# Side-chain swaps in a minibinder against a GntR family regulator

A protein surface that mixes hydrocarbon with charge poses an awkward chemical problem. Covering its nonpolar groups is favorable, but doing so can strip water from neighboring charges, which then need new partners. The largely helical site considered here, on a GntR family transcriptional regulator from Streptomycetaceae, was such a surface.

Target sequence: MTVSQDDPRSAYEQVADDLRRRIASGALKAGQRLDGNAKMAERYGVAPMTIRHALDILRREQLIVSQQGRGTFVASDPVFADSAEEASTMADELGEIKAALELINSRLDRLETQVRERP

Starting sequence of the 90-residue minibinder: PSPAEGARAAYRRFFGSEEEGGRYLAEAAKDPVLAYNFADFLLDEFLEADDEEADEIEALVQLTISKLEDPQAIRTNERVLRTMRALRAQ

The two are predicted to dock like this:
């Protein structure tokens, strides 16, 4: 499947939707290892950031898991979030923003400490 | 190569085209989660980059800052840029 330029969805939405459908149908099986980002970018005809974005979405939906040094795998027990979770509140959106900010800040704190300790 | 040329090179490498990069950054300007996730992606790329790639990434971070509307996202990306520059000065 390649991303369609005639589709009103963005490229990352199309990739995420396709992977989600393949996981739901069993075309990508629970526990199956996904191809690396570069290979998927080539297969979908998209840039690396597009794949990263799509995989981050699926990871937040707990449809995939990453294991450092071993790759990315379809979750063992994928739970599909239906439209009902779109009723999630503004508090959930603020929580997501806060979590993303805390993650990048924590990473920056570590890097800045390395700069001070490794002159 | 100028900073604008470096940012365009990174744009094409990471997004496939200037058009796709522009669409993404327009979305990130309105969505702090995208802005923070992009900063995290650029840090990953930066830590493995050679000098030419690092120059391109810094230029792209500068461009990203110019597109952001949320003050906290701006401050975070400015902090990212300062951290990148400090790491290179070591």
């Amino acid at each position: 499947m390649t991303v369609s330029q005639d589709d009103p969805r963005s490229a990352y939405e199309q990739v995420a939707d396709d992977l989600r459908r393949r996981i739901a149908s069993g075309a990508l099986k629970a526990g199956q290892r996904l191809d690396g980002n570069a290979k998927m970018a080539e297969r979908y005809g998209v840039a690396p950031m597009t794949i990263r974005h799509a995989l981050d979405i699926l990871r937040r939906e707990q449809l995939i898991v990453s294991q450092q040094g071993r790759g990315t795998f379809v979750a063992s027990d994928p739970v599909f979030a239906d439209s009902a979770e779109e009723a999630s509140t503004m508090a959930d959106e603020l929580g997501e923003i806060k979590a993303a900010l805390e993650l990048i800040n924590s990473r920056l704190d570590r890097l800045e400490t390395q700069v001070r300790e490794r002159p | 190569p100028s900073p604008a040329e470096g940012a365009r090179a990174a744009y094409r490498r990471f997004f496939g085209s200037e058009e796709e990069g522009g669409r993404y950054l327009a979305e990130a300007a309105k969505d702090p989660v995208l802005a923070y996730n992009f900063a995290d992606f650029l840090l990953d790329e930066f830590l493995e980059a050679d000098d030419e790639e690092a120059d391109e990434i810094e230029a792209l971070v500068q461009l990203t800052i110019s597109k952001l509307e949320d003050p906290q996202a701006i401050r975070t990306n400015e902090r990212v840029l300062r951290t990148m520059r400090a790491l290179r000065a070591q």

All structures were generated computationally, and the effects on binding were predicted from them rather than measured. Each mutant was made from, and compared with, the best design so far, termed the incumbent.

## R23F, D40N and T83V

With R23F, D40N and T83V together, the binder was predicted to perform much like the starting design, which remained the incumbent. In binder helix 2, Arg23 had only grazed target Ser10, whereas Phe23 lay against Ser10 and Tyr12. In helix 3, Asn40 gave up the aspartate's salt bridges to target Arg52 and Arg107, but still hydrogen-bonded to Arg107 and now met Ile104. In helix 5, Val83 traded a hydrogen bond to target Glu112 for simple contact. Gains and losses may have canceled.

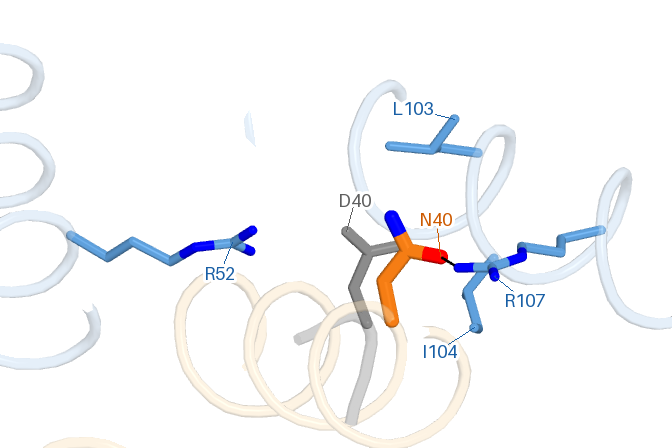
The D40N swap near target Arg52, Ile104 and Arg107, with the old side chain in gray, the new one in orange and target residues in blue. Each close-up shows one of several predicted models, with close polar atoms joined by dashes; some don't hold up in repeat predictions, and the text doesn't count them.

## L87Y

Under L87Y, predicted binding to the target was preserved. Leu87, in binder helix 5, had rested on target Val115. The larger tyrosine kept that contact, reached Leu111 and hydrogen-bonded to Arg118, while binder Ala86 parted from Val115. The extra reach brought no clear advantage, and the swap was not kept.

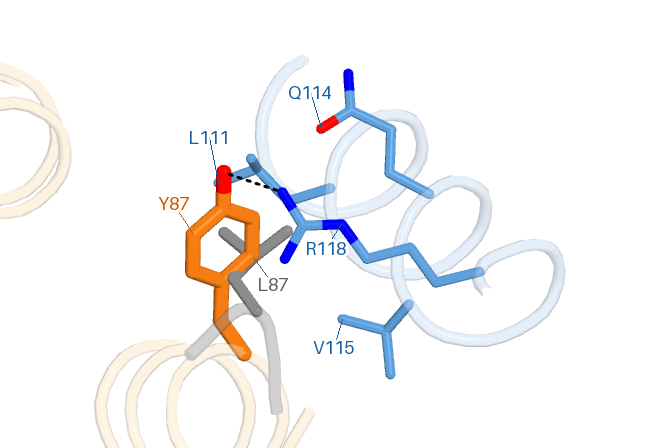
The L87Y swap beside target Leu111, Val115 and Arg118.

## Y36L

For Y36L, the computed consequence was that binding held. Tyr36, in binder helix 3, had covered target Ala100, Leu101 and Ile104, and leucine retained all but the last. Target Ile104 also lost binder Ala39 but gained Val80. An aliphatic side chain apparently served this nonpolar patch about as well as a ring. The incumbent was unchanged.

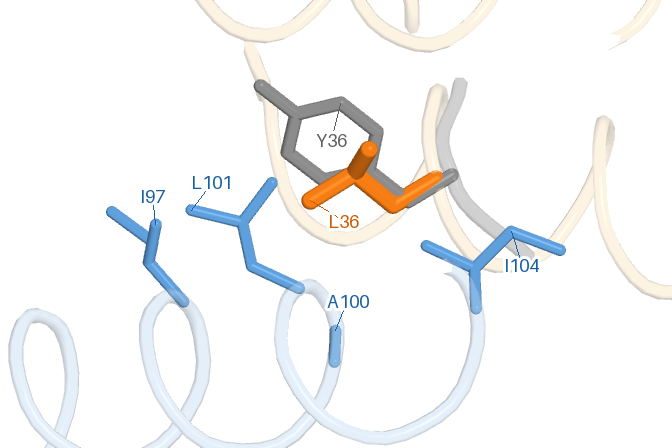
The Y36L swap with target Ile97, Ala100, Leu101 and Ile104.

## L34N

Modeling suggested that, upon L34N, the binder lost affinity for the target. Leu34, in binder helix 3, had brushed target His53, whereas asparagine made similarly faint contact with Arg60. Such marginal contacts explained little, although asparagine's polarity and poor helix propensity may have unsettled this part of the binder. Leucine was retained.

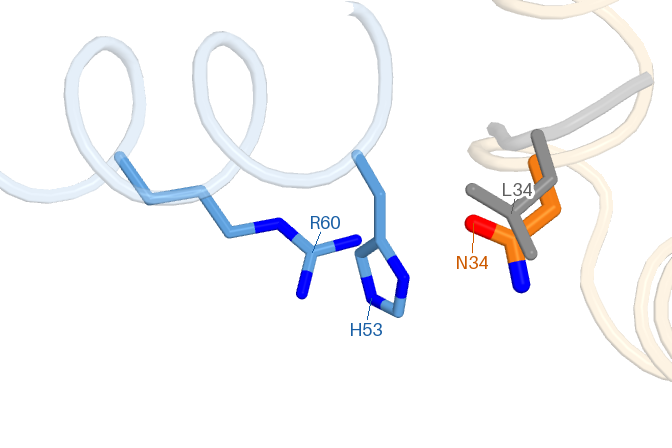
The L34N swap with target His53 and Arg60.

## V33G

The V33G mutant was predicted to be affinity-enhancing and became the incumbent. Val33, early in binder helix 3, had leaned on target Glu96 and Ile97, whereas glycine only skimmed Arg60, Ile97 and Ala100. Binder Tyr36 now reached Ile97, so removing bulk may have let the helices settle differently. The gain came despite binder Asp31 approaching the like-charged target Glu93, and binder Thr83 losing its hydrogen bond to Glu112.

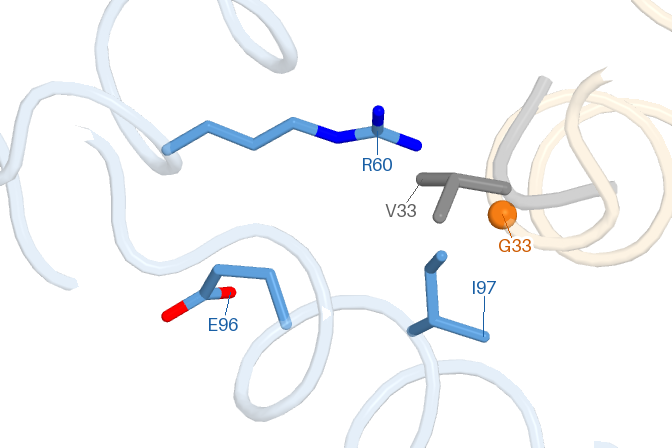
The V33G swap near target Arg60, Glu96 and Ile97.

## F15Y

With F15Y, the binder was predicted to underperform the incumbent by a wide margin. Either ring, projecting from binder helix 1, lay against target Met49. Elsewhere, binder Glu27 lost hydrogen bonds to target Tyr12 and His53, although binder Asp44 gained a salt bridge to Arg52. The added hydroxyl may have been costly to accommodate in nonpolar surroundings, and Phe15 stayed.

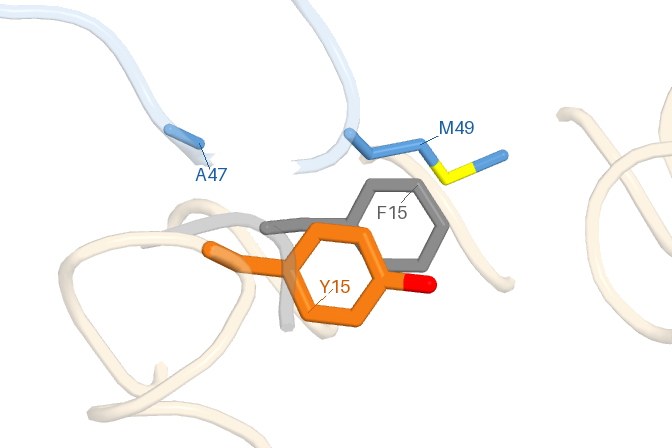
The F15Y swap beside target Ala47 and Met49.

## F14G, F38L and E78R

After F14G, F38L and E78R, the computed affinity was higher, and all three swaps joined V33G in the incumbent. Gly14, in binder helix 1, kept the main-chain hydrogen bond to target Met49, which required no side chain. Leu38, in helix 3, touched Met49 as phenylalanine had. Position 78, in helix 5, had no persistent target contact before or after. Binder Asp44 gained a salt bridge to target Arg52, while some packing against target Ile104 and Leu111 disappeared. No single swap could be credited.

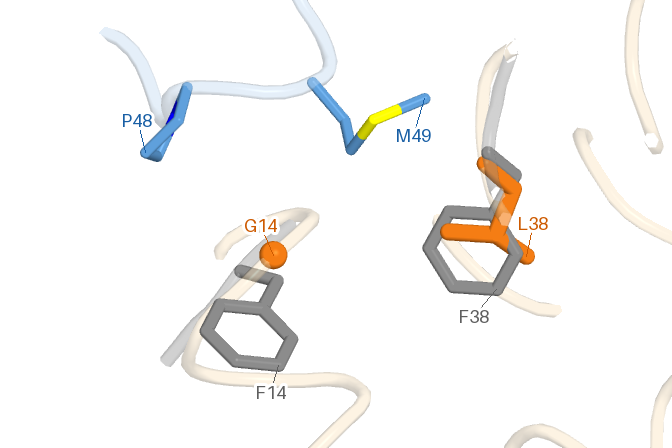
The F14G and F38L swaps near target Pro48 and Met49.

## T83V

Under T83V alone, predicted binding was severely impaired, and the swap was discarded. Valine kept threonine's contacts with target Leu108 and Leu111 and added Glu112. Placing a methyl group beside that carboxylate may have been unfavorable, but a broken bond to Glu112 could not be blamed, since this incumbent already lacked it. The same swap had been tolerated alongside R23F and D40N in the starting design, suggesting that its cost depended on context or had been masked.

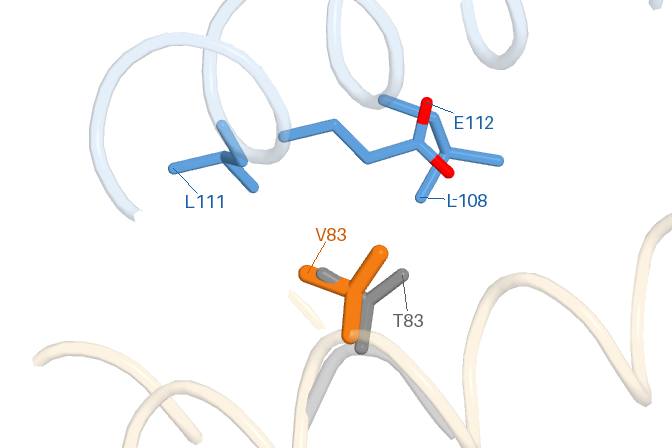
The T83V swap with target Leu108, Leu111 and Glu112.

## R23N

The modeled consequence of R23N was that binding worsened sharply. In this incumbent, Arg23 of binder helix 2 lay against target Ser10, whereas the shorter asparagine found no lasting partner. Since phenylalanine had also reached Ser10 in an earlier, tolerated combination, size may have mattered more than charge. Arginine was kept.

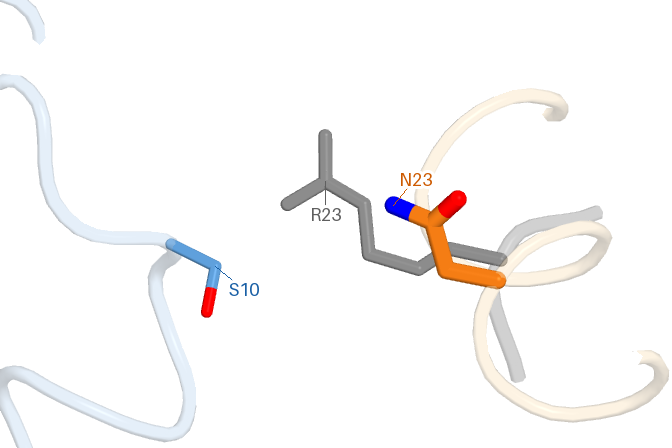
The R23N swap with target Ser10.

## R79V

Modeling indicated that, upon R79V, the binder lost much of its affinity. Arg79, in binder helix 5, had hydrogen-bonded to target Asn105, lain along Leu108 and formed salt bridges with Asp109 and Glu112. Valine offered neither the length nor the charge for that arrangement, which probably explained the loss. The mutant could not be placed reliably on the target and was set aside.

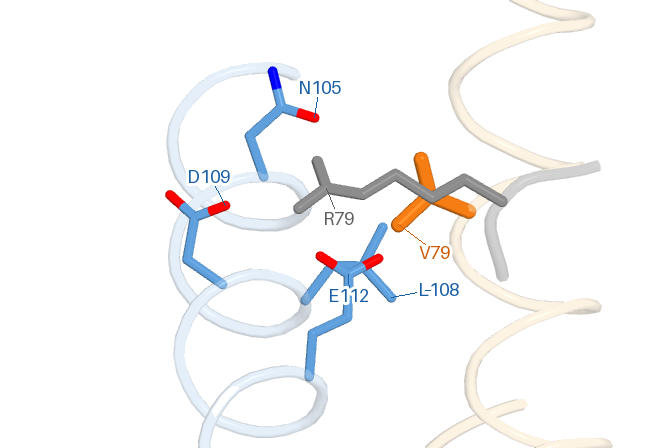
The R79V mutant laid onto the earlier design's pose, with target Asn105, Leu108, Asp109 and Glu112.

## L34Q

The L34Q mutant was predicted to be strongly affinity-lowering and was not adopted. Binder Leu34 rested against target His53 in the incumbent, but the glutamine mutant had no trustworthy binding geometry to compare. Glutamine suits helices better than asparagine does, so the setback with both amides pointed to lost hydrophobicity as the likelier shared cause.

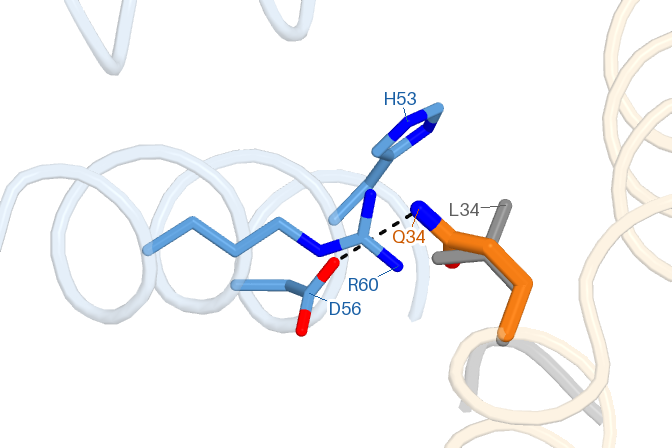
The L34Q swap with target His53, Asp56 and Arg60.

## F41M

After F41M, the expected affinity was far lower. Phe41, in binder helix 3, had spanned target Pro48, Met49 and Arg52. Methionine no longer reached Pro48, and binder Leu38 came away from Met49. New hydrogen bonds to target Thr50 and Ala11 evidently did not compensate. A flexible chain may have filled this space less well than the broad, rigid ring, which was retained.

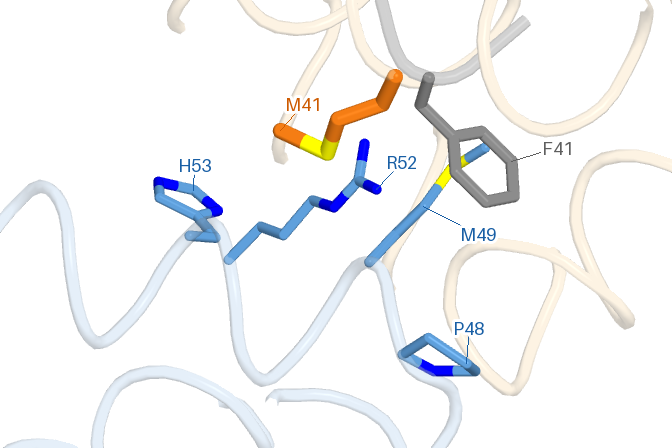
The F41M swap beside target Pro48, Met49, Arg52 and His53.

## D40Q, F41M and V80L

Carrying D40Q, F41M and V80L, the binder was predicted to fall far short of the incumbent. Gln40 touched target Leu103 and Ile104 and hydrogen-bonded to Arg107, but forfeited the salt bridges to Arg52 and Arg107. Met41 contacted only target Met49, while Leu80, in helix 5, met Leu108 as valine had. Because F41M had been damaging alone, the effects of its companions remained unresolved. None was carried forward.

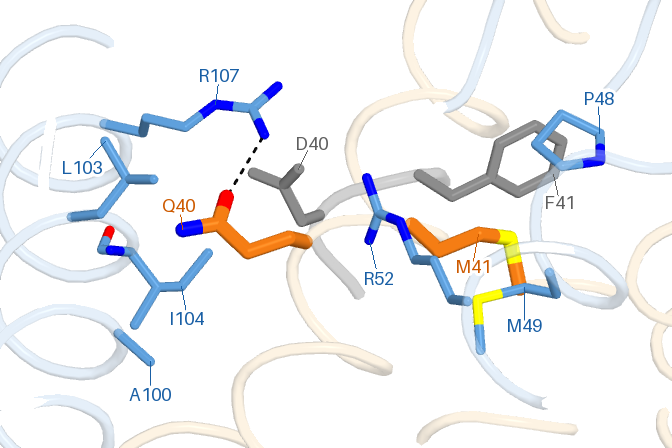
The D40Q and F41M swaps with target residues including Pro48, Met49, Arg52 and Arg107.

## Y11Q

Under Y11Q, predicted binding was improved, and this mutant became the incumbent. Neither tyrosine nor glutamine at this position in binder helix 1 engaged the target consistently. Binder Tyr36 regained its contact with target Ile104, but the contacts offered no direct explanation, and any benefit presumably acted through the binder's own structure.

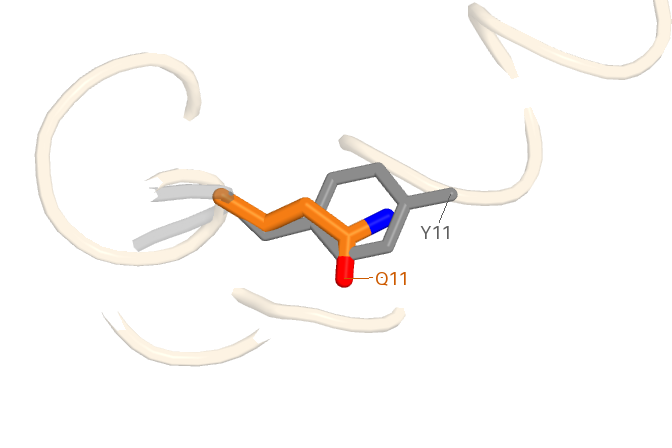
The Y11Q swap, with no target residue close enough to be drawn.

## T83K

For T83K, the computed consequence was much weaker binding. In this incumbent, binder Thr83 sat against target Leu108 and Leu111 and once again hydrogen-bonded to Glu112. Lysine could in principle have paired with that glutamate, yet no dependable complex emerged. Its long, charged side chain may have fitted poorly beside the leucines, and threonine stayed.

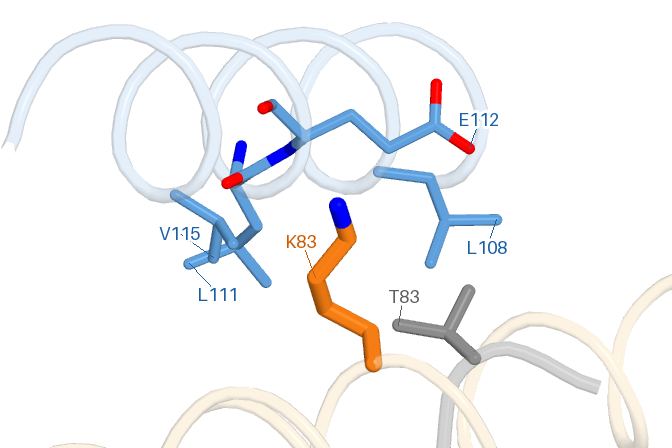
The T83K swap with target Leu108, Leu111, Glu112 and Val115.

## L47E, Q72M and R79N

Modeling suggested that, upon L47E, Q72M and R79N, affinity fell steeply, so the incumbent stood. Leu47, in binder helix 3, had lightly touched target Arg107 and Leu111, while Gln72, in helix 5, had contacted Leu101. The mutant's position on the target was too uncertain to assign new contacts. Removing binder Arg79 from target Asp109 and Glu112 was a plausible cause, given R79V, but the other swaps may have contributed.

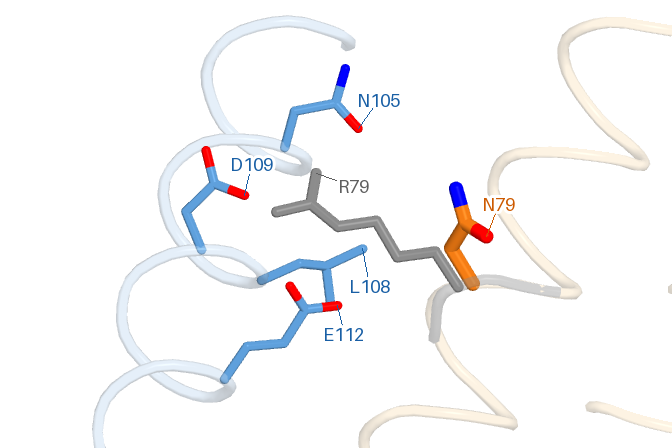
The R79N swap with target Asn105, Leu108, Asp109 and Glu112.

## E27F

The E27F mutant was predicted to be markedly affinity-lowering and was rejected. Glu27, in binder helix 2, had hydrogen-bonded to target Tyr12, whereas phenylalanine made no stable target contact. Binder Gly14 also lost its main-chain bond to Met49, and binder Pro32 and Ala39 left target Ile97 and Ile104, respectively. Replacing this polar anchor may therefore have shifted the wider interface.

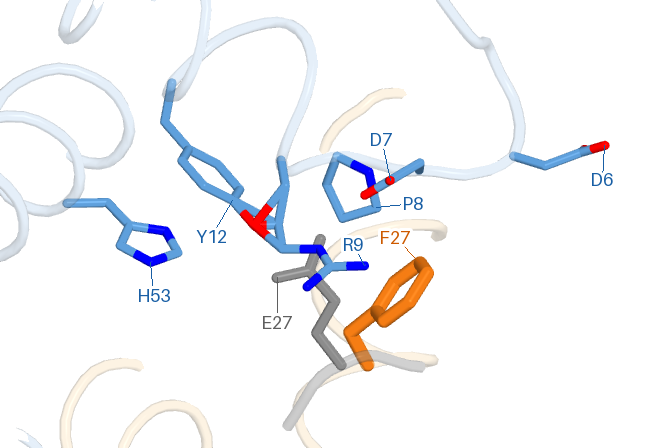
The E27F swap with target residues including Arg9, Tyr12 and His53.

## The design with Y11Q, F14G, V33G, F38L and E78R

The best design overall carried these five swaps. It was predicted to bind far better than the starting design, and its interface was modeled with confidence.

Final sequence: PSPAEGARAAQRRGFGSEEEGGRYLAEAAKDPGLAYNLADFLLDEFLEADDEEADEIEALVQLTISKLEDPQAIRTNRRVLRTMRALRAQ

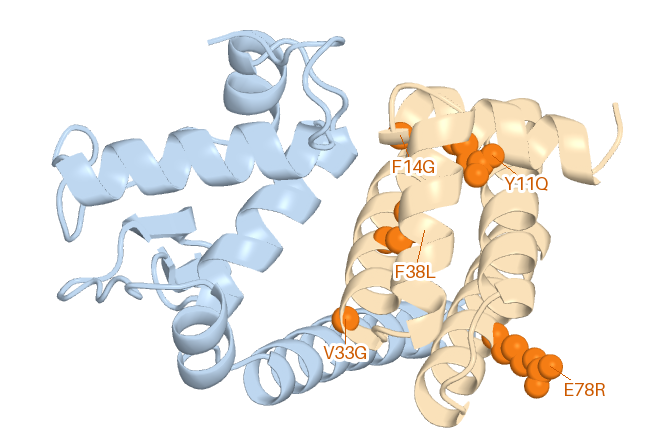
The whole final complex, with the target in pale blue, the binder in pale orange and side chains that differ from the start as orange spheres.

## What the predictions favored at this site

Around target Pro48, Met49 and His53, the predictions favored a largely nonpolar cover of binder Phe15, Tyr24, Leu38 and Phe41, with Leu34 nearby and a main-chain hydrogen bond from Gly14. Along the target helix from Ile97 to Val115, they favored hydrophobic contact through binder Tyr36, Ala39, Leu43, Val80, Ala86 and Leu87. Leucine at 36 and tyrosine at 87 were each tolerated in the starting design.

Complementary polar groups bordered these surfaces. The clearest preferences were for binder Arg79, long and cationic, opposite target Asp109 and Glu112; for the small, hydroxyl-bearing Thr83 beside it; and for the hydrogen-bond acceptor Glu27 opposite target Tyr12. Binder Asp40 and Asp44 paired with target Arg52 and Arg107, although neither aspartate was tested alone.

The predictions disfavored an added hydroxyl at binder position 15, a short amide at 23, a nonpolar ring at 27, amides at 34, methionine at 41, shorter neutral residues at 79, and lone swaps to valine or lysine at 83. They favored less bulk at the margins, as with Gly33 and Gln11, while the central rings and charge pairs stayed in place.